User: The target is a macro domain-containing protein from Bacillota, and the binder is a nanobody. How does the starting design sit on it?

Target: MPADVIVNAANTTLLGGGGVDGAIHQAAGPELLEACRKLNGCKTGEAKITEAYNLTNAKYIIHTVGPVYSGAPTDPILLGSCYQKSLDLALAHGCERIAFPSISTGVYGYPLEEAAVVALSATLEWLERHPDAELTISYCCYKPAEREAYEKAFRQCNLIS

Starting nanobody: QVQLQESGGGLVQAGGSLRLSCAASRSINSPYIANWYRQPPGMQRELVATINVDDSTNYADSVKGRFTISRDRARNTVYLQMNSLKPEDTGVYYCNALVFLPEYLIILNYWGQGTQVTVSS

Predicted starting complex, target first:
């Protein structure tokens, strides 16, 4: 699915890594790394934005850092913040389409079903607070288990106010 | 693709009732959450009522007991029954639908154009 902005599951240095992060840096080219150096890292639960450079199917890349899963009550708060801070940046830059990876569910160890519920809950809470936002929000899950977890969350979503 | 159209607004005296309708331009064959928001004069848009995918409902405290959200899935229409109306209920009422496409993992966010409700004392 095309997107105005693609979200990158980054580490706190913002200087690249494996997986989705590595693939994004490789596709965007070396100017992305130079831009990320100037950002001076990013705290867990926060997000920063760059141009997409050679990544031709997006205008921007939003770099966000999810928690390393520990089971602490702060884990869902930090993970939810990744989604909401990324949505804040997308709205501020006039984006109409945003695509998220499954944040923290790789080597960071966040359980898939819990993470999908946090992702959707945080997204729905954000939409409630931003009634003027005209965003299409997608979740790009290429692993079958991630996809199954998100499909389950999609079928069970309720907005609780 | 989907367009939402509100109707049923107008001028009513305090204590009166109105029923707002929100019709979708085509069938929504996917799970969706529907909301009614309102924008009072000079104020920000605020959530009034929600009907969830499982038909559970939530209401703002200011309207609880007076307003009822419902839907007719066969007619692709969402309703807001507004009873015991007060001048404070005056504003533009907007219909909103959050449509979930589980096959694609996409959330689509649709808004209507709004309908004016004016409650005179």
């Amino acid at each position: 699915m095309p997107a105005d902005v693609i979200v990158n599951a980054a580490n706190t240095t913002l200087l690249g890594g494996g997986g989705v992060d590595g693939a994004i840096h490789q596709a965007a080219g070396p100017e992305l790394l130079e831009a990320c150096r100037k950002l001076n890292g990013c705290k867990t639960g926060e997000a920063k934005i760059t141009e997409a450079y050679n990544l031709t199917n997006a205008k921007y890349i939003i770099h966000t850092v999810g928690p390393v899963y520990s089971g602490a009550p702060t884990d869902p708060i930090l993970l939810g913040s990744c989604y909401q801070k990324s949505l804040d940046l997308a709205l501020a830059h006039g984006c109409e389409r945003i695509a998220f990876p499954s944040i923290s569910t790789g080597v960071y160890g966040y359980p898939l079903e819990e993470a999908a519920v946090v992702a959707l809950s945080a997204t729905l809470e954000w939409l409630e607070r931003h009634p003027d936002a005209e965003l299409t929000i997608s979740y790009c899950c290429y692993k079958p288990a991630e996809r199954e977890a998100y499909e389950k969350a999609f079928r069970q979503c309720n907005l609780i106010s | 693709q989907v367009q939402l159209q509100e109707s049923g607004g107008g001028l009513v005296q305090a204590g009166g009732s109105l029923r707002l309708s929100c019709a979708a331009s085509r069938s929504i064959n996917s799970p969706y959450i529907a909301n009614w928001y309102r924008q009072p004069p000079g104020m920000q848009r605020e959530l009034v009522a929600t009907i969830n995918v499982d038909d559970s409902t939530n209401y703002a405290d200011s309207v609880k007991g007076r307003f009822t959200i419902s839907r007719d899935r066969a007619r692709n229409t969402v309703y807001l029954q507004m009873n015991s109306l007060k001048p404070e209920d005056t504003g533009v009422y907007y219909c909103n639908a959050l449509v979930f496409l589980p096959e694609y993992l996409i959330i689509l966010n649709y808004w209507g154009q709004g309908t004016q409700v004016t409650v005179s004392s």

Reply: It leans mainly on CDR3. With each chain numbered sequentially, not by an antibody scheme, binder Leu105 and Ile107 pair backbone to backbone with target strand residues Tyr139 and Ile137. Together with Phe100 and Pro102, they also surround Phe154 on a target helix. CDR1 and CDR2 meet target Asn158, while the framework rests against target Glu128 and Pro131. Every structure here, and every gain, loss or tie, is computed rather than measured.

User: What do E103P and Y104E do?

Reply: The variant ranks about level with the start, which remains the incumbent, the best design so far. Binder Glu103 hydrogen-bonds through its backbone to target Arg147, whereas Pro103 only grazes target Glu151. Position 104 makes little contact as either tyrosine or glutamate, so this part of the loop seems tolerant.

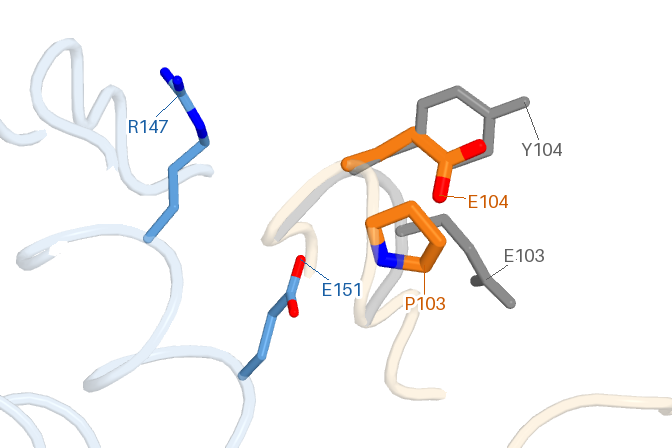
E103P and Y104E near target Arg147 and Glu151, with old side chains gray, new ones orange and target residues blue. Each close-up shows one of several predicted models, with close polar atoms joined by dashes; some don't hold up in repeat predictions, and the text doesn't count them.

User: And P102I with Y104F?

Reply: This variant is predicted to bind more tightly and becomes the incumbent. Binder Ile102 keeps proline's contacts with target Phe154 and Arg155 and also reaches Glu151, while Phe104 stays peripheral. The branched side chain may cover the helix better, though the two substitutions are not tested separately.

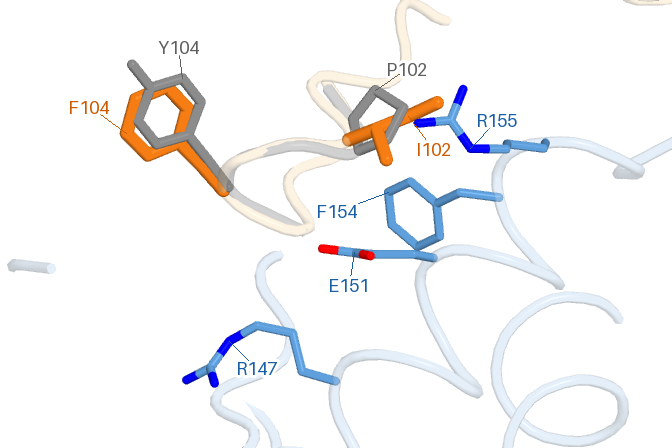
P102I and Y104F beside target Arg147, Glu151, Phe154 and Arg155.

User: What about L105N with N109D?

Reply: Computed binding goes down sharply, and no reliable pose emerges. In the incumbent, Leu105 nestles among target Tyr139, Cys141, Arg147, Tyr150, Glu151 and Phe154, and binder Asn109 hydrogen-bonds to the backbone of target Ala133. A polar amide probably suits that aromatic-lined pocket poorly, but the new charge at 109 could also contribute.

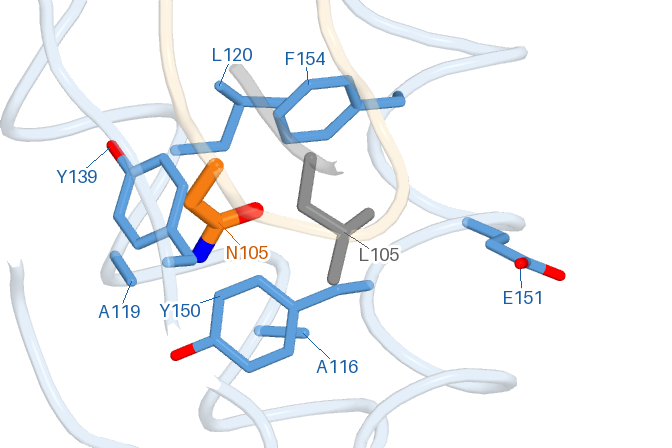
L105N laid onto the earlier pose, with target residues including Tyr139, Tyr150 and Phe154.

User: How does N109A fare alone?

Reply: It scores below the incumbent. Binder residue 109 exchanges its hydrogen bond to target Ala133 for a backbone pairing with target Leu135. Elsewhere, binder Asp54 gains a hydrogen bond to target Asn158, and binder Ile102 loses target Glu151. The gains apparently fail to cover the losses.

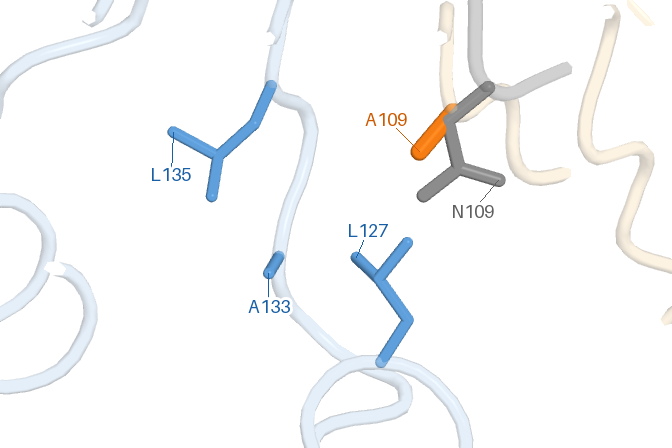
N109A with target Leu127, Ala133 and Leu135.

User: What happens with I107T?

Reply: The variant is expected to be a much weaker binder, and its placement is uncertain. Binder Ile107 pairs with the backbone of target Ile137 and lays its side chain against target Tyr139 and Phe154. Threonine is similarly branched but smaller and polar, which suggests that this site needs hydrophobic bulk.

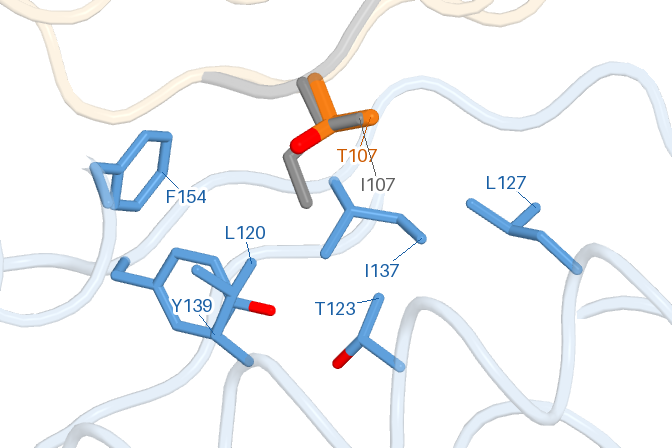
I107T among target residues including Ile137, Tyr139 and Phe154.

User: And F100S together with L105A?

Reply: That pair ranks far lower. Binder Ala105 keeps the backbone bond and contact with target Tyr139 but no longer reaches the rest of the pocket. Binder Ser100 retains target Phe154 and hydrogen-bonds to Leu159, but gives up Leu124 and Cys157. Lost nonpolar packing is the likely cost, although it cannot be divided between the substitutions.

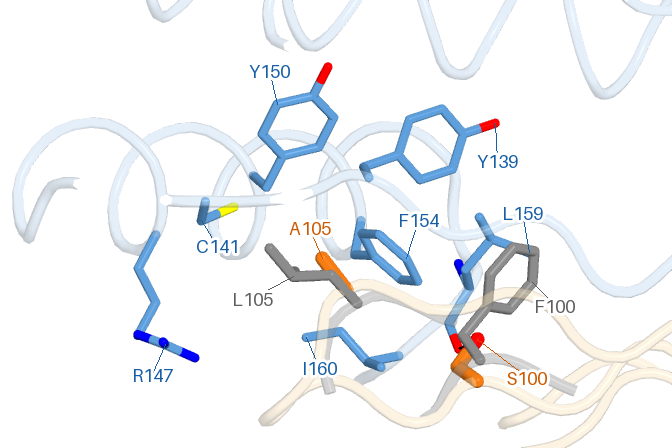
L105A and F100S with target residues including Tyr139, Tyr150, Phe154 and Leu159.

User: What does L98W do?

Reply: Computed binding goes up, and Trp98 joins Ile102 and Phe104 in the incumbent. Where leucine touches target Leu127, tryptophan spans Leu124, Leu127, Glu128 and Leu159. Its broad ring plausibly covers more of this leucine-rich surface. Binder Asp54 and Asn58 also gain hydrogen bonds, to target Asn158 and the Leu159 backbone respectively.

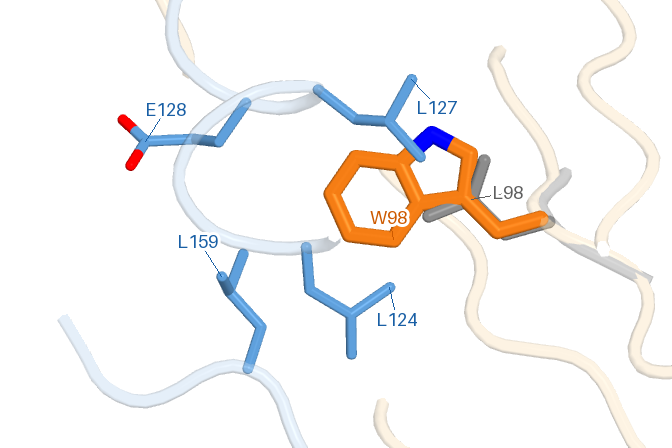
L98W against target Leu124, Leu127, Glu128 and Leu159.

User: How does N109A do with Trp98 present?

Reply: It scores far below the incumbent. The bond to target Ala133 again gives way to backbone pairing with Leu135, and binder Leu108 now meets target Thr136. However, binder Ile33, Tyr37 and Leu47 lose their packing against target Asn158, Pro131 and Glu128, respectively. Extending the strand pairing may unsettle the rest of the interface here.

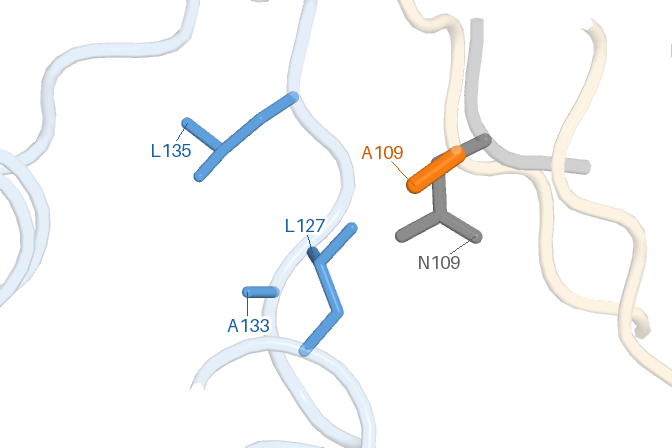
N109A beside target Leu127, Ala133 and Leu135.

User: What about F100H with L105Q?

Reply: The variant is predicted to bind much more weakly, with no dependable pose. Binder Phe100 and Leu105 both press against target Phe154 in the incumbent. Their replacements keep much of the bulk but add polarity, suggesting that size alone is insufficient at one or both sites.

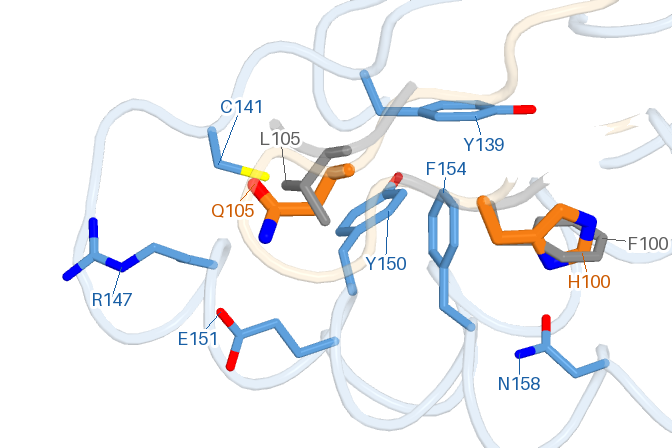
L105Q and F100H with target residues including Tyr139, Tyr150, Phe154 and Asn158.

User: And N52L with F104K?

Reply: Computed binding is essentially unchanged, so the incumbent stays. Binder Leu52 still touches target Asn158 but lacks asparagine's hydrogen bond to the Leu159 backbone, and neighbouring contacts reshuffle. Binder Lys104, like phenylalanine, only brushes target Tyr139. Neither the lost bond nor the ring appears essential.

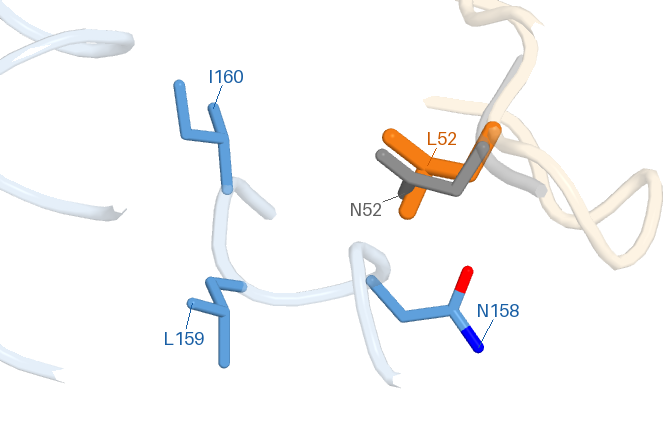
N52L near target Asn158, Leu159 and Ile160.

User: How does L105Y compare?

Reply: It ranks far lower than the incumbent. Binder Tyr105 keeps the pairing with target Tyr139 and adds a hydrogen bond to the Arg147 backbone, but loses Glu151 and Phe154. Binder Ile107 loses target Phe154 too. The longer, rigid side chain seems to fit poorly, and the added bond does not compensate.

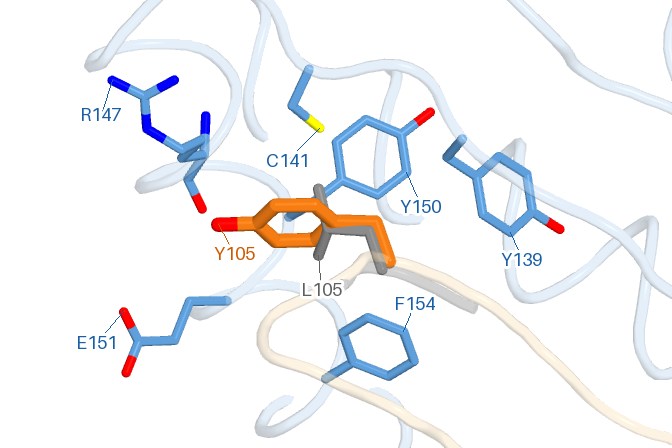
L105Y among target Tyr139, Cys141, Arg147, Tyr150, Glu151 and Phe154.

User: What comes of F104E with I106R?

Reply: The variant scores about the same and is not carried forward. Binder Ile106 lies against target Met1 and Ser138, whereas Arg106 meets Thr136 and hydrogen-bonds to Ser138. Binder Glu104 remains marginal. Side chains alternate direction along a strand, so 106 probably faces away from the pocket, toward polar neighbours that accept a charge.

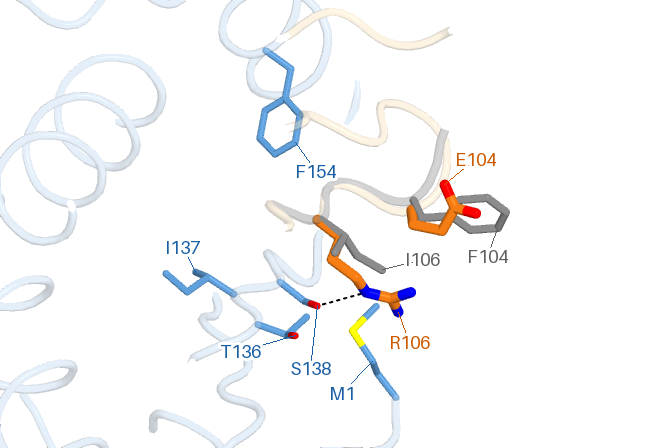
I106R and F104E with target residues including Met1, Thr136 and Ser138.

User: What about N35R, in CDR1?

Reply: Computed binding goes down steeply. Binder Asn35 scarcely reaches target Leu159, while arginine hydrogen-bonds to the backbone of target Leu127 and contacts Pro131. The pose shifts, and binder Tyr37 moves its hydrogen bond from target Glu128 to Pro131, while binder Ile33 and Arg45 lose contacts. There may be too little room for arginine in the earlier arrangement.

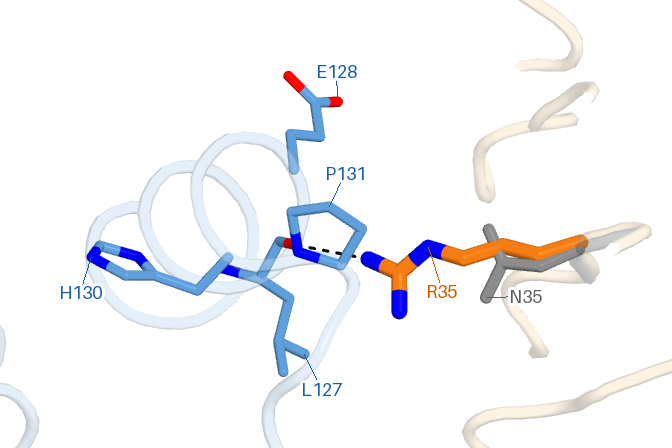
N35R, with the old binder laid onto the new pose, near target Leu127, Glu128, His130 and Pro131.

User: And F100Y?

Reply: This is expected to be a far weaker binder. The ring still meets target Leu124 and Phe154 but loses Cys157, and binder Ile33, Thr50 and Asn52 lose interactions with target Asn158 or Leu159. The added hydroxyl may be hard to accommodate in a nonpolar spot, consistent with the variants carrying serine or histidine there.

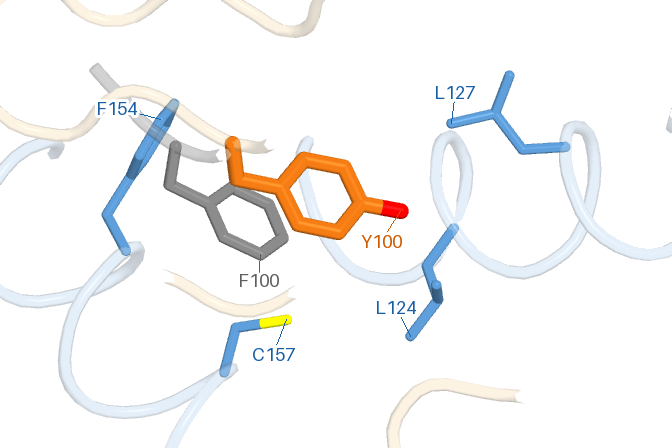
F100Y beside target Leu124, Leu127, Phe154 and Cys157.

User: What do N96S and N109A do together?

Reply: The pair scores above the incumbent, and both are carried forward. Binder Ser96 lightly touches target Pro131, where asparagine has no steady contact. Binder Ala109 again trades target Ala133 for pairing with Leu135, but now also rests on Leu127. Binder Arg45 gains a salt bridge to target Asp132, while some contacts with target Asn158 and Leu159 disappear.

Since N109A alone ranks far lower on the same incumbent, Ser96 makes the difference in this combination. The smaller residue perhaps lets the binder settle closer, but its effect without Ala109 is untested.

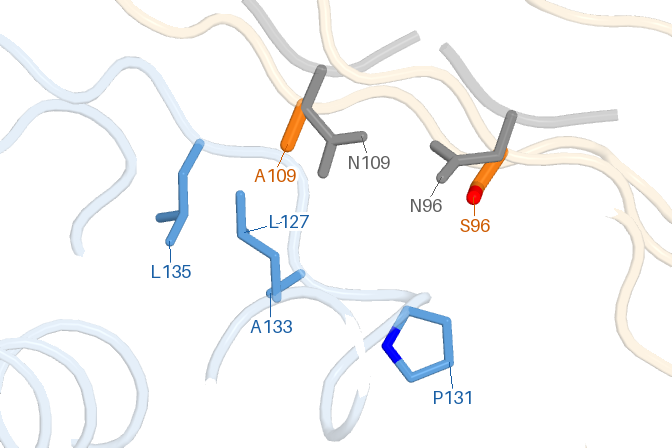
N109A and N96S with target Leu127, Pro131, Ala133 and Leu135.

User: How about L105R with I107Y?

Reply: The variant is predicted to bind far more weakly and cannot be placed with confidence. Binder Leu105 and Ile107 both contact target Phe154 in the incumbent. Burying a charge at one site or crowding the other with a ring could each disrupt that cluster.

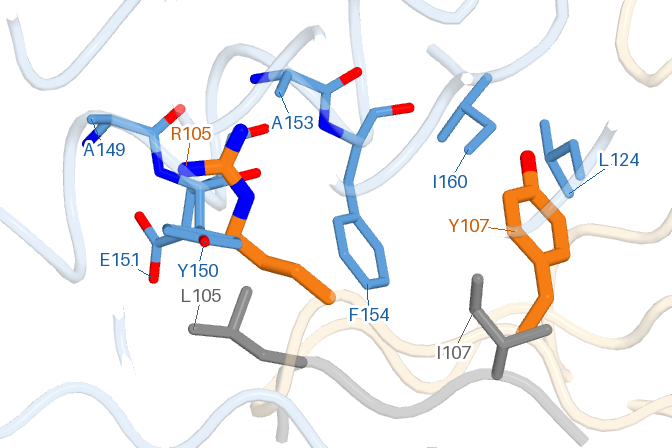
L105R and I107Y laid onto the earlier pose, with target residues including Leu124, Tyr150 and Phe154.

User: What does V53M do?

Reply: It ranks about even, leaving the incumbent in place. Binder Val53 just skims target Ser161, whereas methionine lies against target Cys157. Contacts with target Asn158 and Leu159 return, but binder Ala109 loses target Leu127, so the changes may cancel.

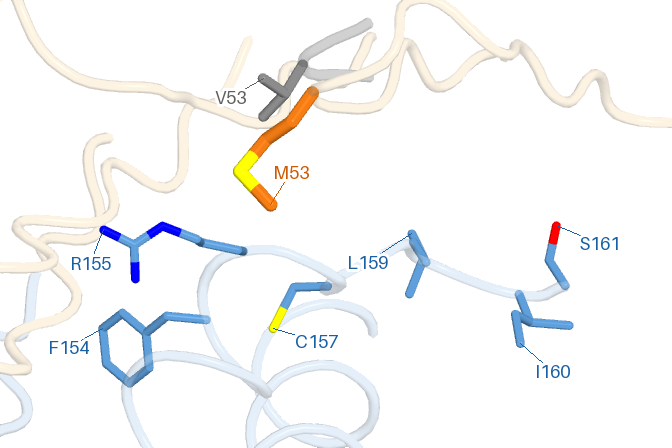
V53M near target residues including Cys157, Leu159 and Ser161.

User: Which design ranks highest overall?

Reply: The one carrying N96S, L98W, P102I, Y104F and N109A. It scores far above the start, and its interface is confidently predicted.

Final nanobody: QVQLQESGGGLVQAGGSLRLSCAASRSINSPYIANWYRQPPGMQRELVATINVDDSTNYADSVKGRFTISRDRARNTVYLQMNSLKPEDTGVYYCSAWVFLIEFLIILAYWGQGTQVTVSS

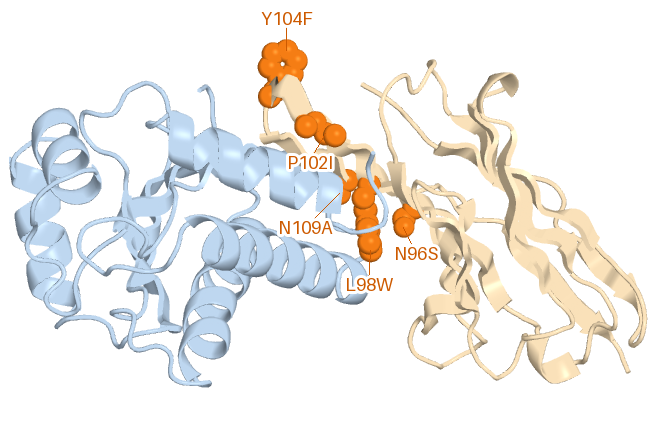
The final complex, with the target pale blue, the binder pale orange and side chains that differ from the start as orange spheres.

User: What does this target want from a binder?

Reply: The predictions favor a CDR3 that pairs with the target's strand, joining the backbones of binder positions 105, 107 and 109 to target Tyr139, Ile137 and Leu135. They also favor closely fitting nonpolar side chains: binder Phe100, Leu105 and Ile107 around target Phe154, and a broad Trp98 over target Leu124 and Leu127. Binder Ile102 is favored alongside Phe104, and Ala109 only with Ser96 among the variants tried. Framework residues Tyr37, Arg45, Leu47 and Trp111 brace the target from Glu128 to Glu134.

Binder positions 52, 53, 103, 104 and 106 appear more forgiving, with charge tolerated at 104 and 106. The predictions disfavor polar or undersized replacements in the cluster formed by 100, 105 and 107, tyrosine at 100 or 105, and arginine at 35, even when a substitution offers a new hydrogen bond.